# A nanobody against a ubiquinone-binding protein

The target is a ubiquinone-binding protein from Pseudomonadota.

Target sequence: MREVKRSALVAQTPGRMYALVNDVESYPSFVPWCHYARVESRSAEEIVATLGVRRGPLQAEFTTRNELEPPRRVRMHLLRGPFRTLEGEWLITPIGDVGTRVELTMRFEFASSLAAMMFEPLFEQTVASLVDAFVTRARELHV

Starting nanobody, numbered sequentially rather than by an antibody scheme: QVQLQESGGGLVQPGGSLRLSCAASGTISEISLLGWYRQAPGKERELVASILLGYLRAYAESVEGRFTISRDNVKNTLYLQMNSLKPEDTAMYYCRDENTGSWGQGTQVTVSS

This is the structural model for those sequences.
Amino acid sequence: MREVKRSALVAQTPGRMYALVNDVESYPSFVPWCHYARVESRSAEEIVATLGVRRGPLQAEFTTRNELEPPRRVRMHLLRGPFRTLEGEWLITPIGDVGTRVELTMRFEFASSLAAMMFEPLFEQTVASLVDAFVTRARELHV
Amino acid sequence: QVQLQESGGGLVQPGGSLRLSCAASGTISEISLLGWYRQAPGKERELVASILLGYLRAYAESVEGRFTISRDNVKNTLYLQMNSLKPEDTAMYYCRDENTGSWGQGTQVTVSS
Repeated sequence: MREVKRSALVAQTPGRMYALVNDVESYPSFVPWCHYARVESRSAEEIVATLGVRRGPLQAEFTTRNELEPPRRVRMHLLRGPFRTLEGEWLITPIGDVGTRVELTMRFEFASSLAAMMFEPLFEQTVASLVDAFVTRARELHV
Repeated sequence: QVQLQESGGGLVQPGGSLRLSCAASGTISEISLLGWYRQAPGKERELVASILLGYLRAYAESVEGRFTISRDNVKNTLYLQMNSLKPEDTAMYYCRDENTGSWGQGTQVTVSS
């Protein structure tokens, strides 16, 4: 079982950051390792999304059910992918009246030791950099 | 013992496409690492693409962006979609189940004008 945690402070509203996190179809345009992203279904309660990631010769695909708790939390549950377990959480917290803390926690275990040996570094690096990608994207988009 | 049989090879012009198939005589485990290899005359057999758990893929640098490996668990079949073929892709192509070490007999791909 691996756990990756990242957080950042951004000068954006919680609502803007919440919207950016849930705009999954835009991820390939600003998340460096995201090769493709698609939304399979969307409702007020959840988004089912498939992400493809690529780094060099390695590619991986997985699908999550993203449980929505606007405007502050998204919980991610594995539907399909190379994992025995995958759970994640975005937390979006107002900081004073001018900022927002965005936190990502991901817990996962690949379904085989070979998969872990080959793909764990790709996945960990992707998760670790995801918050930084959102910070950069938020600066590019005006409030 | 699982037996593997490749098909779909042939003669094609540069820039063309082929889809190779590898049919298995028995059930291939969902956790098996499966691969496509190729061997050109006078060269060592090389790994071209592999797939693990149906969701994890790896490609040789020489074929990245042009070849796609996939698996159909219902048909018990491994595929290699080859696009934008080059003369350098000319080789005998083999599928392999890395868990059992089984090889197919191979299918010839020839890319020439």

Every structure and effect described here comes from computational prediction, not from measurement.

## CDR2 position 56 and the CDR1 loop

The first variant is L56V. The binder's L56, in CDR2, rests against the target's A60, P82, A115 and F119. What L56V produces is much weaker predicted binding than the starting design, with no reliable placement on the target. Valine is shorter and branches nearer the backbone, so it probably cannot fill this hydrophobic pocket.

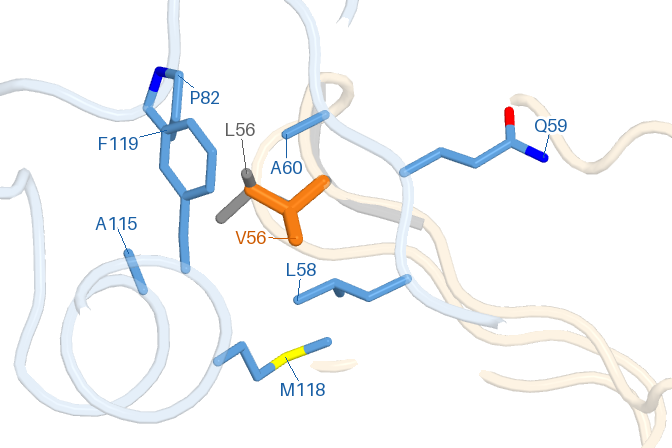
L56V beside target A60, P82, A115 and F119, with the old side chain gray, the new one orange and target residues blue. These views use one predicted model apiece and draw its polar contacts as dashes; the discussion ignores those that don't recur across predictions.

L33I+L56R alters the same leucine along with L33 in CDR1, which touches the target's L114. The prediction for this pair is that binding falls steeply, and the docking is again uncertain. Burying arginine's charge among nonpolar groups would be costly, though L33I may share the blame.

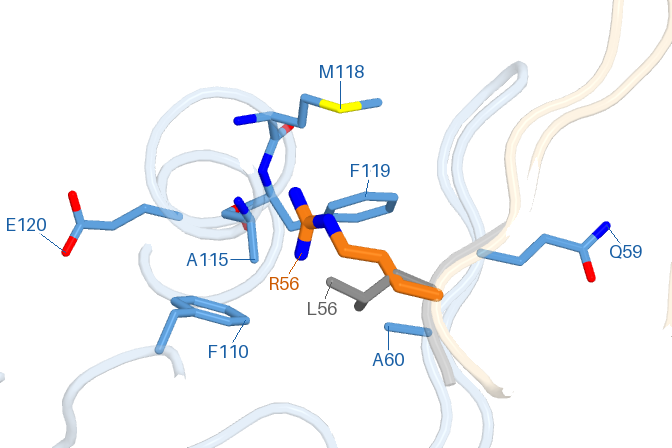
L56R, laid onto the earlier design's pose, near target A60, F110, A115 and F119.

I31E replaces a CDR1 residue that has no consistent contact with the target. In terms of predicted binding, it is an improvement over the starting design and becomes the current lead. The glutamate only grazes the target's A111, too little to explain the gain, although a charged side chain may suit an exposed position better than isoleucine.

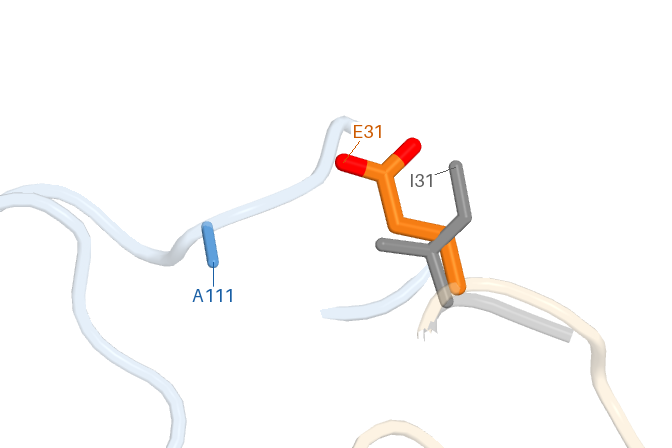
I31E near target A111.

## The backbone pairing along CDR2

The binder's Y55 forms a main-chain hydrogen bond with the target's E61 and lies against its R80, G81 and P82. Consider Y55I: it is predicted to hurt binding badly relative to the current lead. No dependable complex emerges. Isoleucine lacks the broad, flat face that likely lets tyrosine cover this glycine and proline.

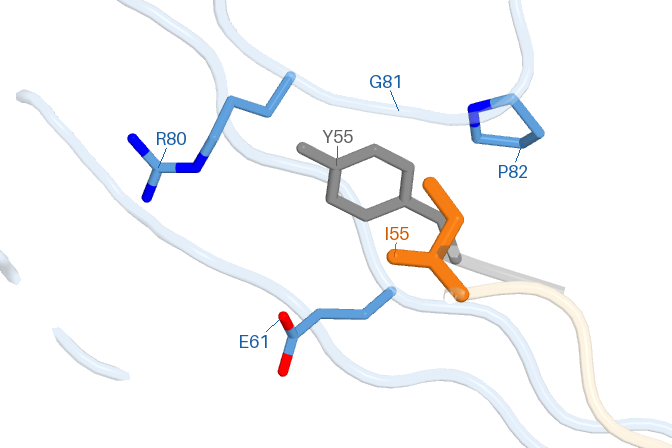
Y55I with target E61, R80, G81 and P82.

Y55L puts leucine in place of the same ring. The modelled binder is likely looser than the current lead, though the loss is smaller than with isoleucine. Leucine keeps the backbone bond and packs against the target's E61, R80, G81 and P82. Nearby, however, the binder's L52 shifts from target L114 and A115 to S112, and its L53 loses target A111. The ring may therefore help seat the whole loop.

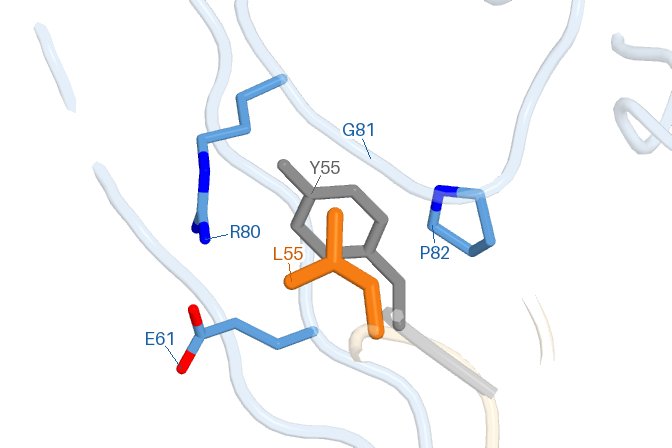
Y55L with target E61, R80, G81 and P82.

Y59A removes another binder tyrosine, which bonds through its backbone to the target's P57 and leans on the target's Q59. This renders the binder less potent at binding, by prediction. The hydrogen bond survives but the packing disappears, suggesting that a methyl group is too small here.

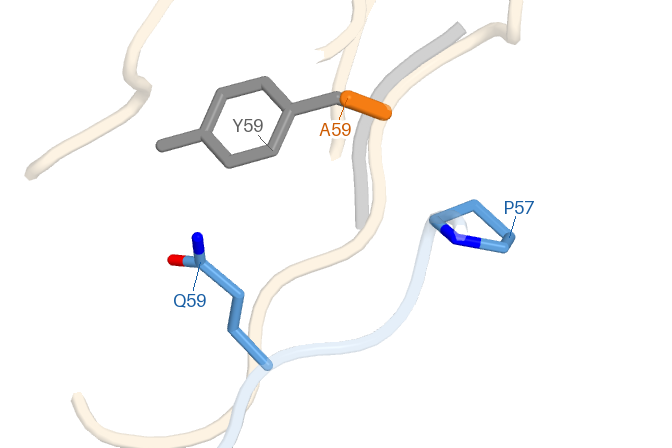
Y59A beside target P57 and Q59.

## The helical face and the flanks of CDR2

E31A+L52D replaces the binder's E31, which skims target A111, and its L52, which sits on the helical target residues L114 and A115. The pair produces far weaker computed binding than the current lead, without a trustworthy pose. A carboxylate is a poor match for that nonpolar face, but the loss of E31 may also contribute.

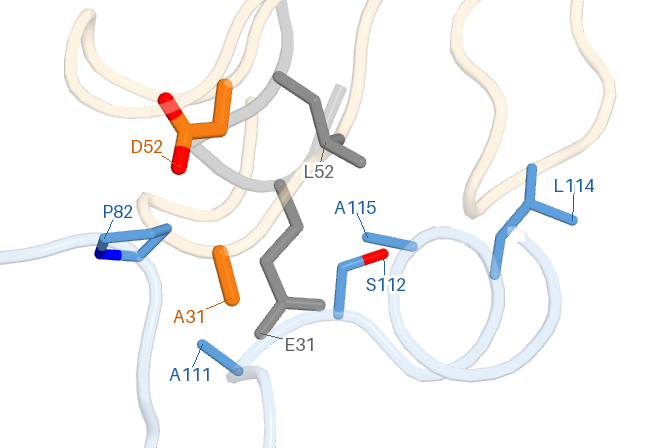
E31A+L52D near target A111, S112, L114 and A115.

A58Y enlarges a CDR2 residue that only brushes the target's P57 and L58. Here the call is that predicted binding goes up, and the variant becomes the current lead. The tyrosine packs against both residues, apparently covering hydrophobic surface that alanine could scarcely reach.

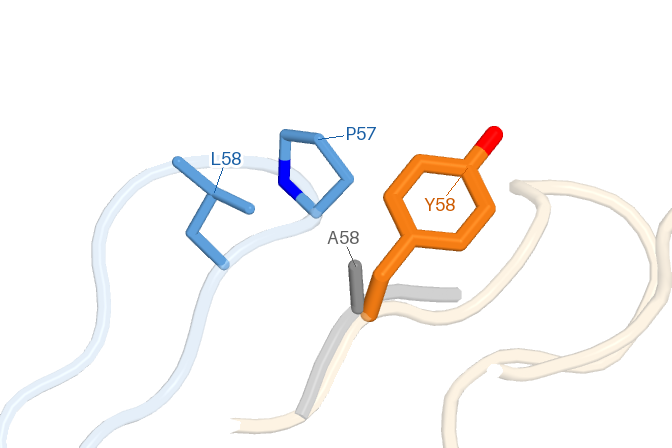
A58Y beside target P57 and L58.

G54Q adds a side chain at a CDR2 position with no lasting target contact. For predicted binding, it is a step backward from the current lead. Glutamine finds no steady partner either, while the binder's L52 trades target L114 and A115 for P82 and S112, and its L56 loses target A60. Glycine may permit a turn that positions these leucines.

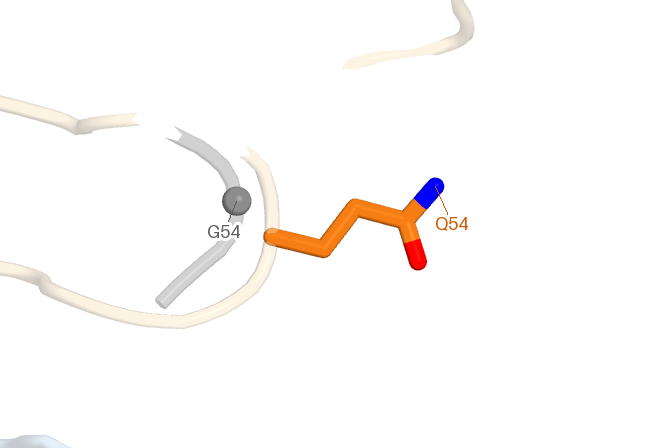
G54Q, with no target residue close enough to be drawn.

## The two ends of the CDR2 pairing

Take Y55N, which puts a small amide where the binder's ring meets target R80, G81 and P82. It is expected to harm binding severely, and the complex cannot be modelled with confidence. Asparagine is probably too short and polar to stand in for the ring.

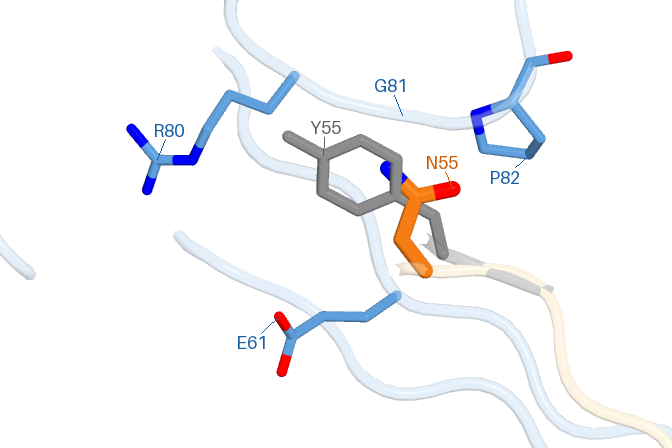
Y55N with target E61, R80, G81 and P82.

Y55Q offers a longer amide to the same patch. This binder is predicted to be far looser than the current lead. Glutamine keeps the backbone bond to target E61 and adds a hydrogen bond to the backbone of target G81. Yet packing on target R80 is lost, and the binder's L52 again leaves the helix. The added bond seems a poor exchange for aromatic packing.

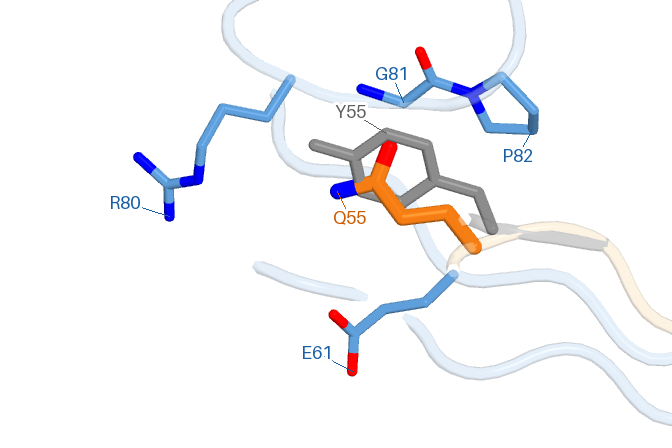
Y55Q with target E61, R80, G81 and P82.

Y59L returns to the binder tyrosine that pairs with target P57 and touches target Q59. It leaves the binder about as potent as the current lead in the prediction, and is not carried forward. Like alanine, leucine keeps the backbone bond and loses the packing, so that packing alone is unlikely to explain alanine's cost. Side-chain bulk may matter, or Y58, absent from the alanine variant, may compensate.

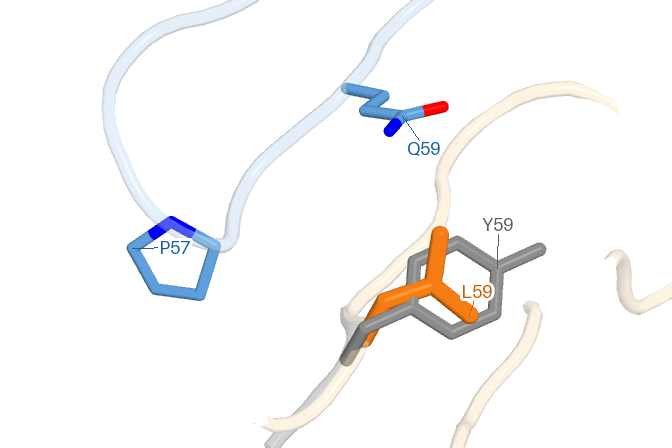
Y59L beside target P57 and Q59.

Y59I+G101K changes that tyrosine together with a CDR3 glycine that has no regular contact with the target. The combination produces tighter predicted binding and becomes the current lead. Isoleucine retains only the backbone bond to target P57, and lysine makes no steady contact. Elsewhere, the binder's Y55 gains packing on target E61, and its L56 on target F110. The loop may sit more snugly, but neither replacement can be credited alone.

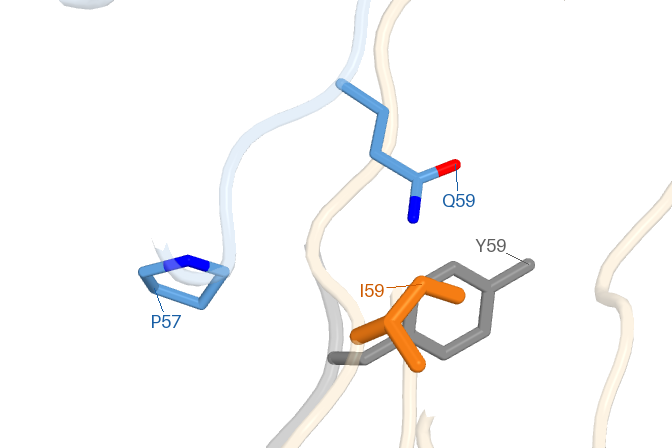
Y59I beside target P57 and Q59.

Y55R replaces the binder's ring, now packed against target E61, R80, G81 and P82. The forecast is that binding drops sharply from the current lead. Arginine keeps the backbone bond and forms a salt bridge with target E61, but brings its positive charge near target R80 and loses target P82. The binder's L52 also slips off the helix. Repulsion may add to the cost of losing the ring.

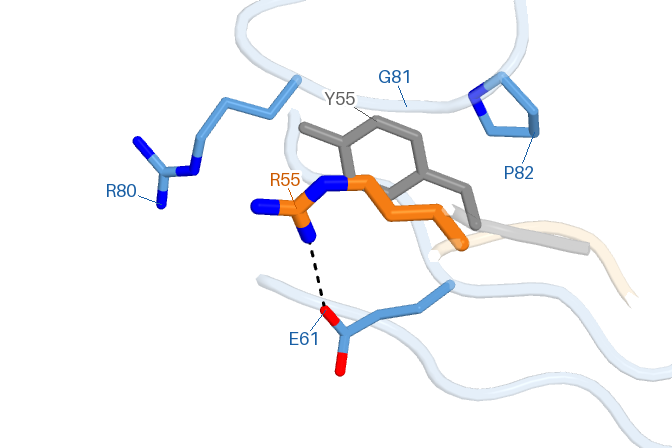
Y55R with target E61, R80, G81 and P82.

## The edges of the interface

E31Y+I59K replaces the binder's E31, lightly touching target A111 and S112, and its I59, backbone-bonded to target P57. In terms of predicted binding, this is a large step backward from the current lead, with no credible pose. Losing the glutamate or placing a charge at position 59 could be responsible; the two cannot be separated.

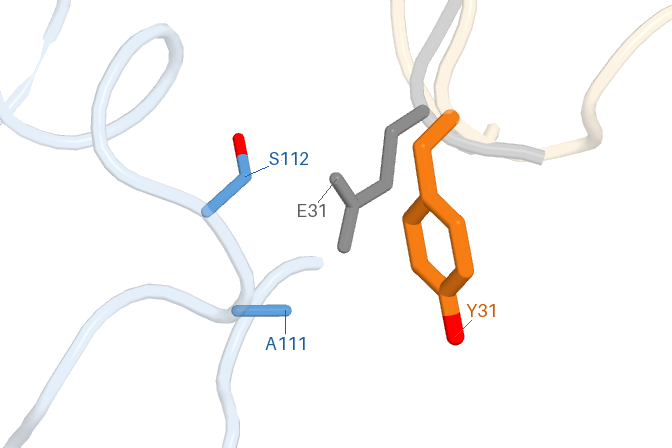
E31Y, laid onto the earlier design's pose, near target A111 and S112.

## The complete interface

The best design overall carries I31E+A58Y+Y59I+G101K. It is predicted to bind far better than the starting nanobody, through a confidently modelled interface that also includes a salt bridge between its unchanged framework residue E64 and the target's R54.

Final sequence: QVQLQESGGGLVQPGGSLRLSCAASGTISEESLLGWYRQAPGKERELVASILLGYLRYIAESVEGRFTISRDNVKNTLYLQMNSLKPEDTAMYYCRDENTKSWGQGTQVTVSS

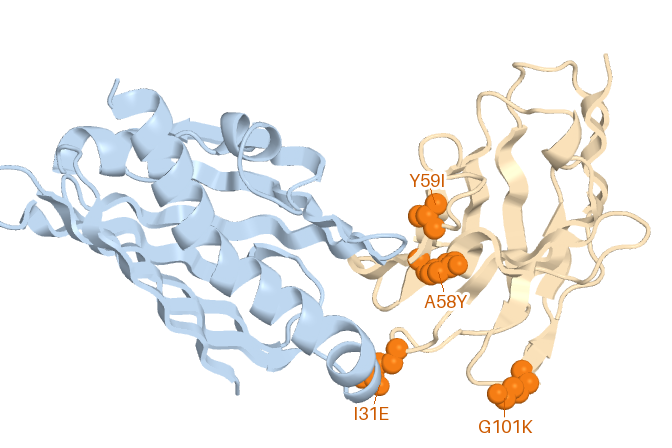
The final complex, with the target pale blue, the binder pale orange and side chains that differ from the start as orange spheres.

The predictions favor a binder whose CDR2 carries the interface, with the backbone at positions 55, 57 and 59 bonding to target E61, Q59 and P57. They favor tyrosine at binder position 55, over target R80, G81 and P82, and leucine at 56, in the pocket around target A60 and F119. The binder's L33, L52 and L53 supply further nonpolar packing, and tyrosine at 58 covers target P57 and L58.

Around this core, the preferred binder keeps glycine at 54, glutamate at 31 and a sizeable hydrophobic residue at 59, where isoleucine is supported only together with K101. The predictions argue against shortening the binder's L56, against aliphatic, amide or basic substitutes for its Y55 and, less certainly, against charges at 52 or 56. On this target, an added hydrogen bond or salt bridge is not expected to repay the loss of well-fitted packing.